Engineer: The target is a MerR family transcriptional regulator from an unclassified Amycolatopsis: MADLGNLDDQDYPAFTTGQAAKMLGVQEAFLRSLDTANLVRPHRSEGGHRRYSRRQLTLVVRLREQLDDGHTLAAAARIIGLQDQLTDTQNQLADAENTITDLRAQLDQR

The starting minibinder is: MLSYREEAKELFRRGFEKRAKEKGHLSKFSEEQVEALADSQWNPYLDLVGDRPVTDEEMERVLDVAVKFLRELVQ

Here is the predicted structure of the unmutated complex.
């Protein structure tokens, strides 16, 4: 069990630029362009090398898919932001509905 | 004689490919991509644990994370 916590952390910066590029089938230059555009900004190791997290690599895939659909990078980023906002709103709605159900149950038990 | 690290790499690769094949994920990636993904998933962990035998629990946990990540990449 020792040291498995970093493995579970989606934000742990595990992957070099070369590993990420090879895994995703993209060029390293593409990954650097996303960093320059402030869209996917990897952490830096103590040696100054870029390190990407699993969450960041998933975002790269999402951006590439929007580019493959013919969107500009700016539009791709906006679409992904809107998708995330929708998901957040849907989750908030579900939480609110659960709270209403719980409160109704409490009132019924008075 | 192979080190524990080299032996672990082979075990993780075999287990990963079996699980990824069972989930149907292998067909969406080239062999090179699967190899790169597999190699990257446990190397950071193996660097942390040093040259010792990995337990079955460690292997199961590492492979669960790797397969989850593969699944997220294919969506």
């Amino acid at each position: 069990m020792a040291d498995l916590g970093n493995l579970d952390d989606q934000d742990y910066p595990a992957f070099t630029t070369g590993q990420a590029a090879k895994m995703l089938g993209v060029q390293e230059a593409f990954l650097r362009s996303l960093d320059t555009a402030n869209l996917v900004r990897p952490h830096r190791s103590e040696g100054g090398h870029r390190r990407y997290s699993r969450r960041q690599l998933t975002l790269v895939v999402r951006l590439r898919e929007q580019l493959d659909d013919g969107h500009t990078l700016a539009a791709a980023a906006r679409i992904i932001g809107l998708q995330d906002q929708l998901t957040d709103t849907q989750n908030q709605l579900a939480d609110a509905e659960n709270t209403i159900t719980d409160l109704r149950a409490q009132l019924d038990q008075r | 004689m192979l080190s524990y690290r080299e032996e672990a790499k082979e075990l993780f690769r075999r287990g990963f490919e079996k699980r990824a094949k069972e989930k149907g994920h292998l067909s969406k990636f080239s062999e090179e991509q699967v190899e790169a993904l597999a190699d990257s998933q446990w190397n950071p962990y193996l660097d942390l644990v040093g040259d010792r035998p990995v337990t079955d629990e460690e292997m199961e946990r590492v492979l669960d994370v790797a397969v989850k990540f593969l699944r997220e990449l294919v969506q």

Analyst: Every structure and binding outcome here is a computed prediction, with nothing measured in an assay.

Engineer: What happens to binding when the binder carries Ser40Leu + Arg61Glu + Leu73Pro?

Analyst: It probably deteriorates, and no reliable pose emerges. Originally, binder Ser40 rests on target Phe15 and Gln19, Arg61 forms a salt bridge with target Asp8, and Leu73 touches target Leu24. Glutamate could repel Asp8 and proline could disturb helix 3, but the effects are inseparable. The starting design remains the template, our best so far.

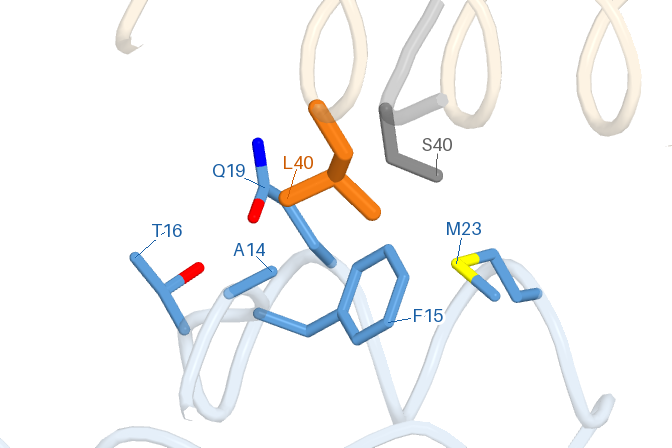
Ser40Leu on the earlier pose near target Phe15 and Gln19, with the old side chain gray, the new orange and target residues blue. In every panel, a dashed line is a polar contact in that particular model; the text goes by what most predictions agree on, which may be fewer bonds.

Engineer: True or false: Val62Ile + Val65Leu + Phe69Leu would boost affinity.

Analyst: False; predicted affinity falls, and the placement becomes uncertain. In the template's helix 3, both valines contact target Leu7, while Phe69 meets target Phe15, Met23, Arg54 and Leu57. All three replacements are hydrophobic, so shape may be the problem.

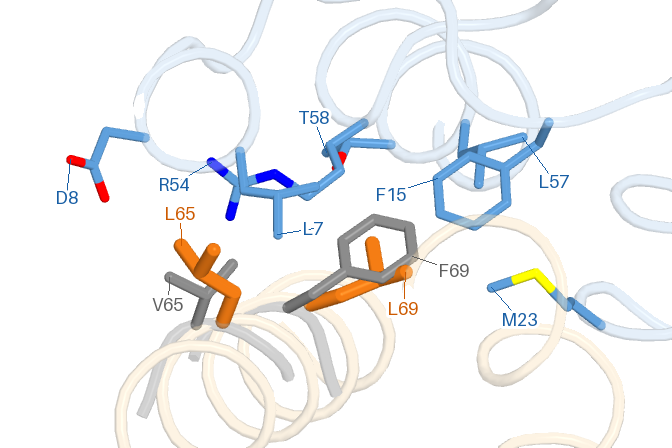
Phe69Leu and Val65Leu with target Leu7, Phe15, Met23 and Arg54.

Engineer: Does Lys23Ala reduce affinity?

Analyst: No, it likely leaves it as is. Neither side chain at this helix 1 position holds a target contact. The template keeps lysine.

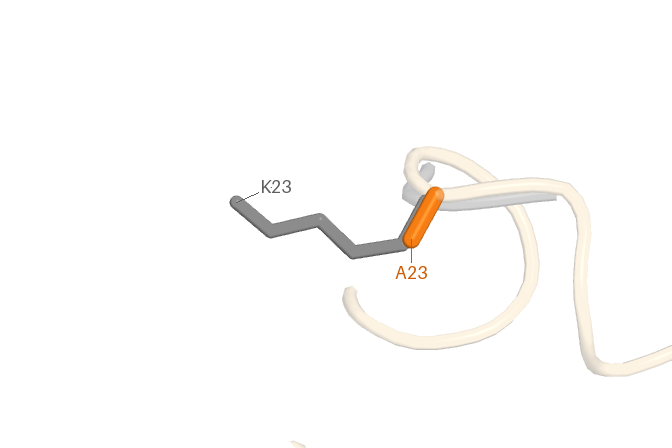
Lys23Ala, with no target residue close enough to draw.

Engineer: How does Glu72Trp change affinity?

Analyst: It probably lowers it. Binder Glu72, in helix 3, only grazes target Gln10 and Thr58, and the variant has no dependable pose. A bulky ring may fit this polar edge poorly.

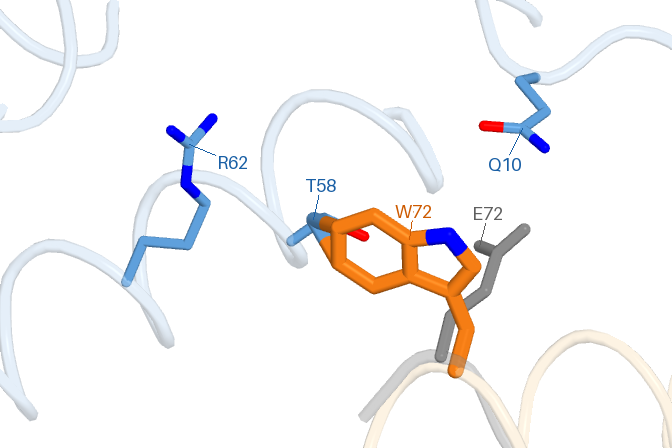
Glu72Trp near target Gln10, Thr58 and Arg62.

Engineer: What happens to binding with Glu32Trp?

Analyst: It probably improves, making this the template. Binder Glu32, in helix 2, has no lasting contact, whereas tryptophan lies against target Lys22 and Gly25. A flat ring plausibly suits lysine's hydrocarbon stem and glycine's exposed backbone. Elsewhere, binder Trp42 reaches target Phe15 and Arg54.

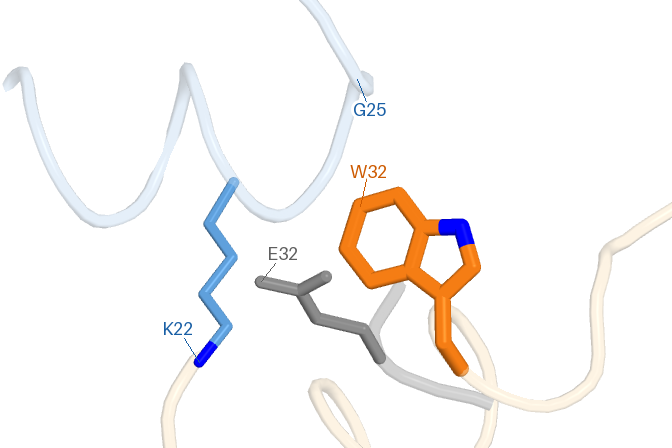
Glu32Trp beside target Lys22 and Gly25.

Engineer: True or false: Arg52Met would boost affinity.

Analyst: False; affinity is expected to drop. Neither residue at this binder loop position steadily touches the target, so contacts do not explain it.

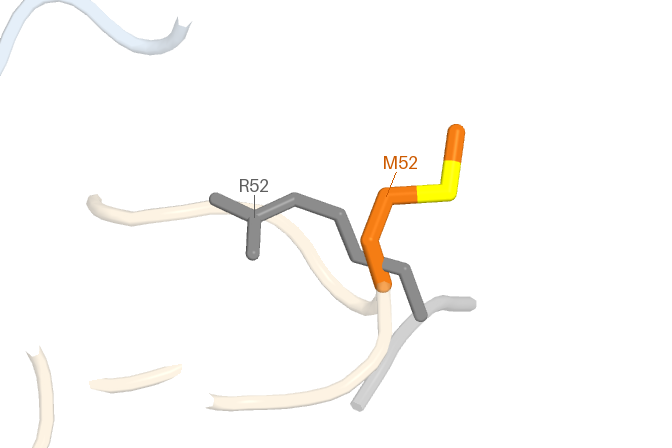
Arg52Met, with the old binder on the new pose and no target residue within drawing range.

Engineer: Does Phe69Trp reduce affinity?

Analyst: No, it is predicted to raise it, and Trp69 joins the template. It keeps phenylalanine's contacts with target Met23, Arg54 and Leu57, adds Phe15, and hydrogen bonds to Thr58 and the Arg54 backbone. The larger ring and its NH donor seem to suit this partly polar site, although binder Trp42 loses its new contacts.

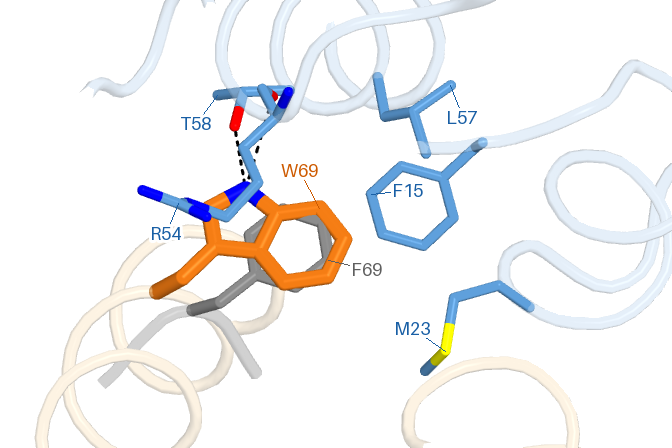
Phe69Trp among target Phe15, Met23, Arg54, Leu57 and Thr58.

Engineer: How does Pro44Trp change affinity?

Analyst: It probably lowers it sharply. Binder Pro44, in helix 2, touches only target Tyr12, while tryptophan also reaches Asn6, Leu7, Asp9, Ala14 and Arg54. The contacts do not explain the loss: touching more of the target is no guarantee of improvement.

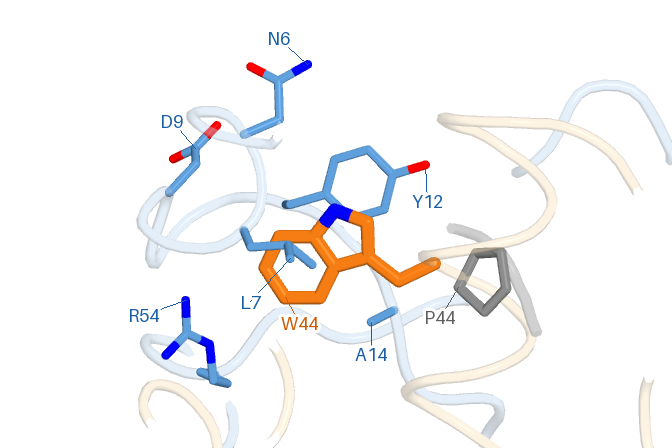
Pro44Trp with target Asn6, Leu7, Tyr12 and Arg54.

Engineer: What happens with Asn43Ser + Pro44Trp + Arg52Lys?

Analyst: Predicted binding deteriorates badly, with no trustworthy pose. In the template, Asn43 has no regular partner and Arg52 just brushes target Ala2. Changing them does not rescue Trp44.

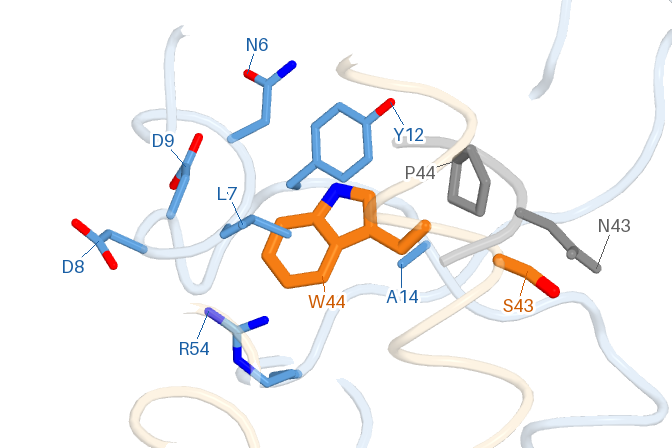
Pro44Trp and Asn43Ser on the earlier pose, near target Leu7, Tyr12 and Arg54.

Engineer: True or false: Leu11Glu + Pro44Trp + Arg52Lys would boost affinity.

Analyst: False; computed affinity falls steeply, again without a settled pose. Binder Leu11 has no steady target contact. A charge there might destabilize helix 1, but the other mutations could account for the loss.

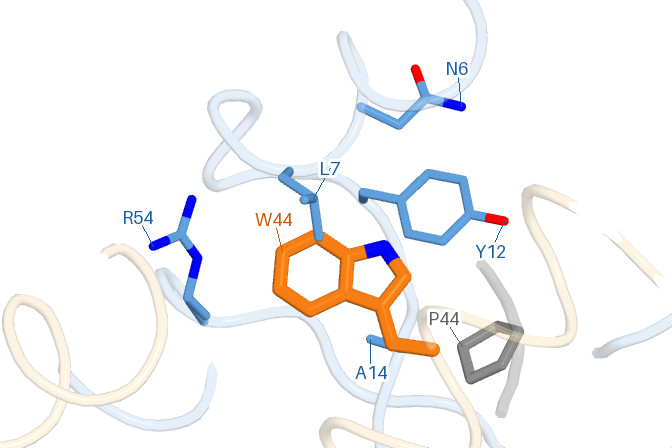
Pro44Trp near target Leu7, Tyr12 and Ala14.

Engineer: Does Ala36Pro + Pro44Met + Tyr45Lys reduce affinity?

Analyst: Yes, greatly, by prediction. In helix 2, Pro36 retains contact with target Gln19 and Lys22, and Met44 adds target Leu7 and Ala14. However, Lys45 gives up tyrosine's packing against target Leu4 and Leu7. That loss, or helix strain from the new proline, may contribute.

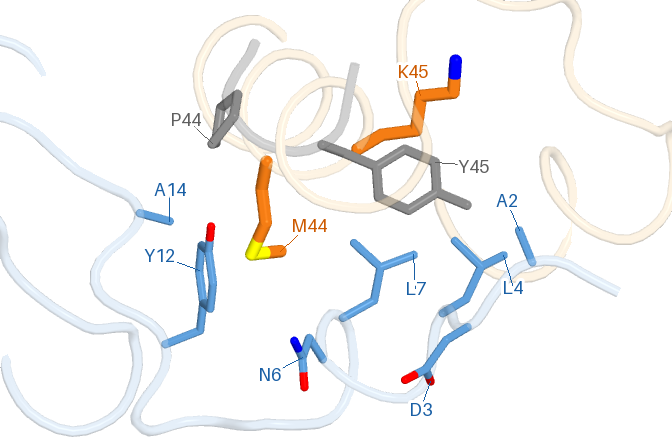
Pro44Met and Tyr45Lys near target Leu4, Leu7 and Tyr12.

Engineer: How does Gln41Phe + Arg52Lys + Trp69Phe change affinity?

Analyst: It probably lowers it. Binder position 41, in helix 2, trades a hydrogen bond to target Arg54 for packing against Arg54 and Phe15. Lys52 only skims target Met1. Phe69 lacks tryptophan's hydrogen bonds and its contacts with target Phe15 and Met23. No single mutation can be blamed.

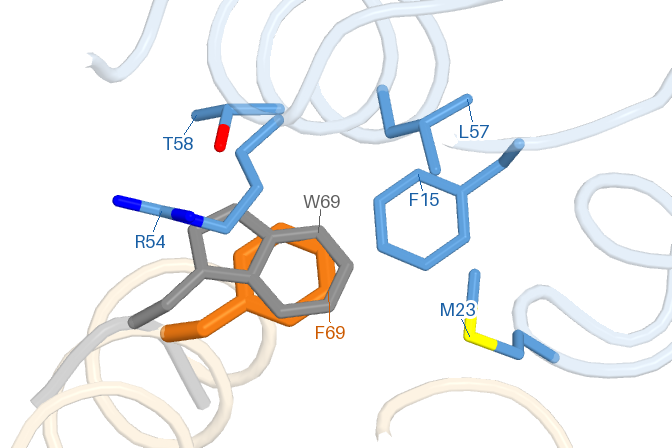
Trp69Phe with target Phe15, Met23, Arg54 and Thr58.

Engineer: What happens with Leu37His + Glu57Arg + Leu73Gln?

Analyst: Binding probably deteriorates severely, and the pose is unresolved. Template Leu37 sits against target Phe15 and Met23, Leu73 meets target Thr58, and Glu57 hardly reaches target Met1. Making both leucines polar plausibly weakens hydrophobic packing.

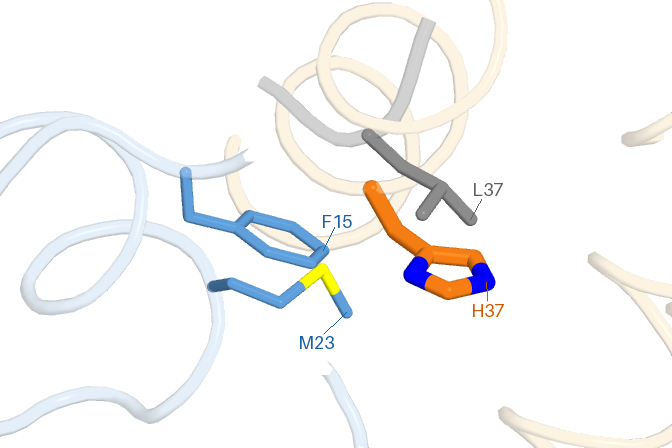
Leu37His on the earlier pose beside target Phe15 and Met23.

Engineer: True or false: Arg52Lys alone would boost affinity.

Analyst: False; predicted affinity plunges, leaving no credible pose. Lysine preserves the charge, and arginine's faint contact with target Ala2 cannot explain so large an effect.

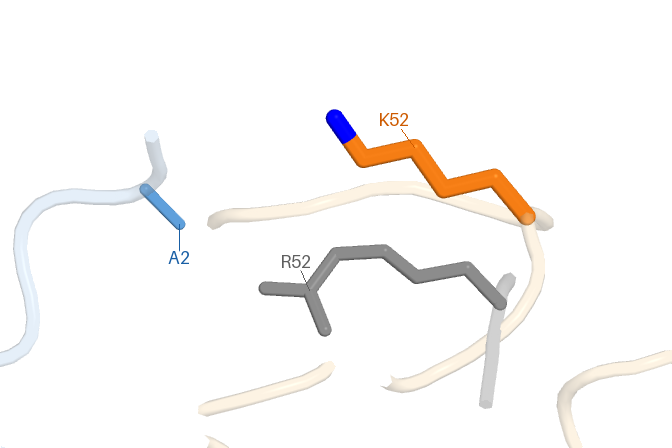
Arg52Lys near target Ala2.

Engineer: Does His25Phe reduce affinity?

Analyst: Yes, a large drop is predicted. Neither residue in this binder loop maintains a target contact, so the cause is unclear.

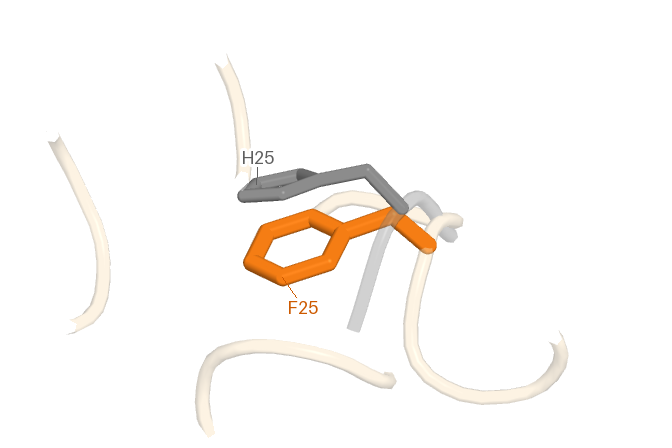
His25Phe, with no target residue near enough to show.

Engineer: How does Gln41Phe + Pro44Trp + Arg52Lys change affinity?

Analyst: It probably raises it greatly, and all three enter the template. Phe41 replaces glutamine's hydrogen bond with packing on target Phe15 and Arg54. Trp44 extends from target Tyr12 to Asn6, Leu7, Ala14 and Phe15, while Lys52 only grazes the target's N terminus. Binder Leu37 and Trp69 let go of target Phe15.

Engineer: How does that square with the earlier rounds?

Analyst: Pro44Trp and Arg52Lys each do much worse alone, and Gln41Phe never appears alone, so the credit belongs to the combination. Positions 41 and 44 are about a helical turn apart, and their rings may work together around target Phe15.

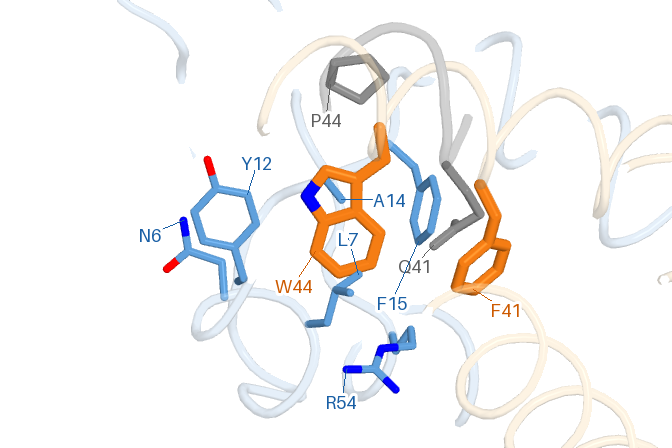
Pro44Trp and Gln41Phe near target Tyr12, Phe15 and Arg54, with the old binder on the new pose.

Engineer: What happens with Phe41Leu?

Analyst: Binding probably deteriorates drastically, and no convincing pose remains. Leucine is hydrophobic but lacks the aromatic face that binder Phe41 offers target Phe15 and Arg54. This suggests the ring matters in this template.

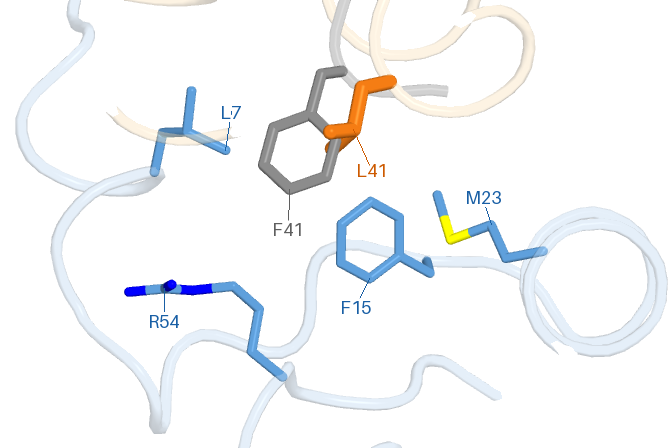
Phe41Leu beside target Phe15 and Arg54.

Engineer: True or false: Gln33Phe would boost affinity.

Analyst: False; modelled affinity drops heavily, and the pose becomes doubtful. Binder Gln33, in helix 2, hydrogen bonds to the backbone of target Met23 and Leu24 and nestles against Gly25. Phenylalanine's side chain cannot make those bonds, a likely reason for the loss.

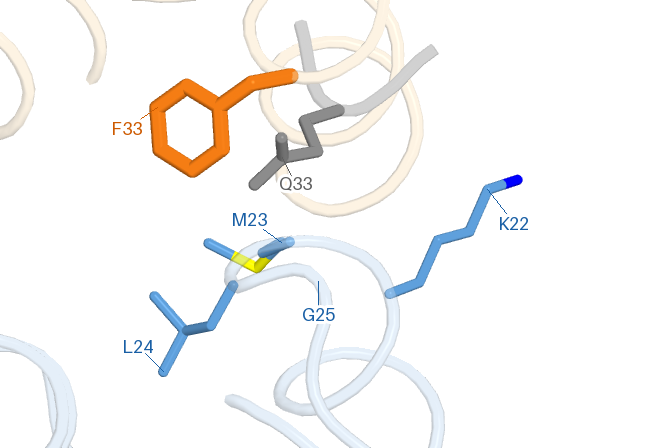
Gln33Phe next to target Met23, Leu24 and Gly25.

Engineer: Does Trp69Phe reduce affinity?

Analyst: No, it probably leaves it about level. Phenylalanine keeps target Arg54 and Leu57 but loses Met23 and the Thr58 hydrogen bond. Meanwhile, binder Trp44 gains target Arg54, and Leu73 shifts from target Thr58 to Leu24. Tryptophan's earlier advantage seems to depend on its surroundings. The template retains Trp69.

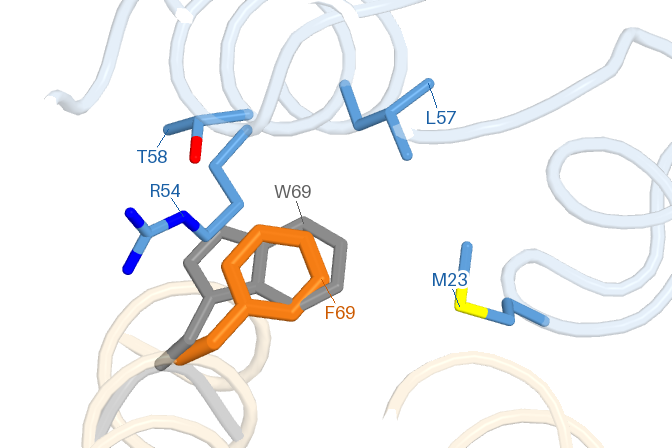
Trp69Phe among target Met23, Arg54, Leu57 and Thr58.

Engineer: Which design is best overall?

Analyst: The one carrying Glu32Trp + Gln41Phe + Pro44Trp + Arg52Lys + Trp69 in place of Phe69, predicted to bind far better than the start and with a confidently modelled interface: MLSYREEAKELFRRGFEKRAKEKGHLSKFSEWQVEALADSFWNWYLDLVGDKPVTDEEMERVLDVAVKWLRELVQ

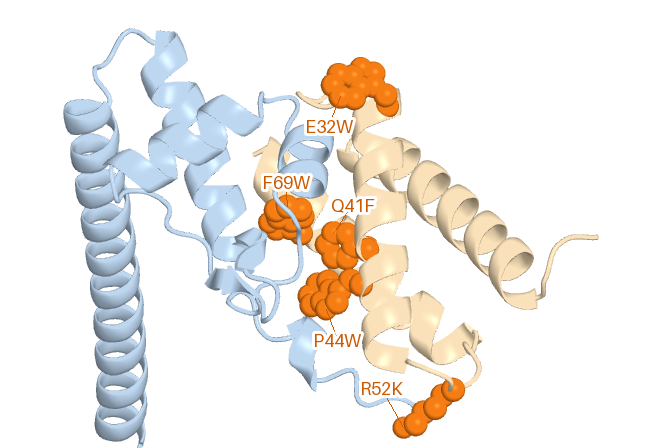
The final complex, with the target pale blue, the binder pale orange and side chains that differ from the start as orange spheres.

Engineer: What does this target want from a binder?

Analyst: The predictions favor an interface built on helices 2 and 3. Binder Phe41 and Trp44, introduced together with Lys52, provide aromatic rings around target Phe15. Position 69 suits tryptophan or phenylalanine against target Arg54 and Leu57, and Gln33 supplies a polar side chain for the target backbone at Met23 and Leu24. Trp32 helps when introduced, though it is not among the final contacts.

In the final model, binder Ala36, Leu37 and Ser40 cover target Met23, Tyr45 and Leu48 cover target Leu4, and Leu73 meets target Thr58 and Val61. Binder Arg61 and Lys28 form salt bridges with target Asp8 and Glu65, respectively. None of those binder positions is tested alone.

The predictions argue against leucine at binder position 41, phenylalanine at 25 or 33, tryptophan at 72, and changing 44 to tryptophan or 52 to lysine or methionine in isolation. More tentatively, since the evidence comes from combinations, they disfavor new helical prolines and polar replacements for hydrophobic contact residues.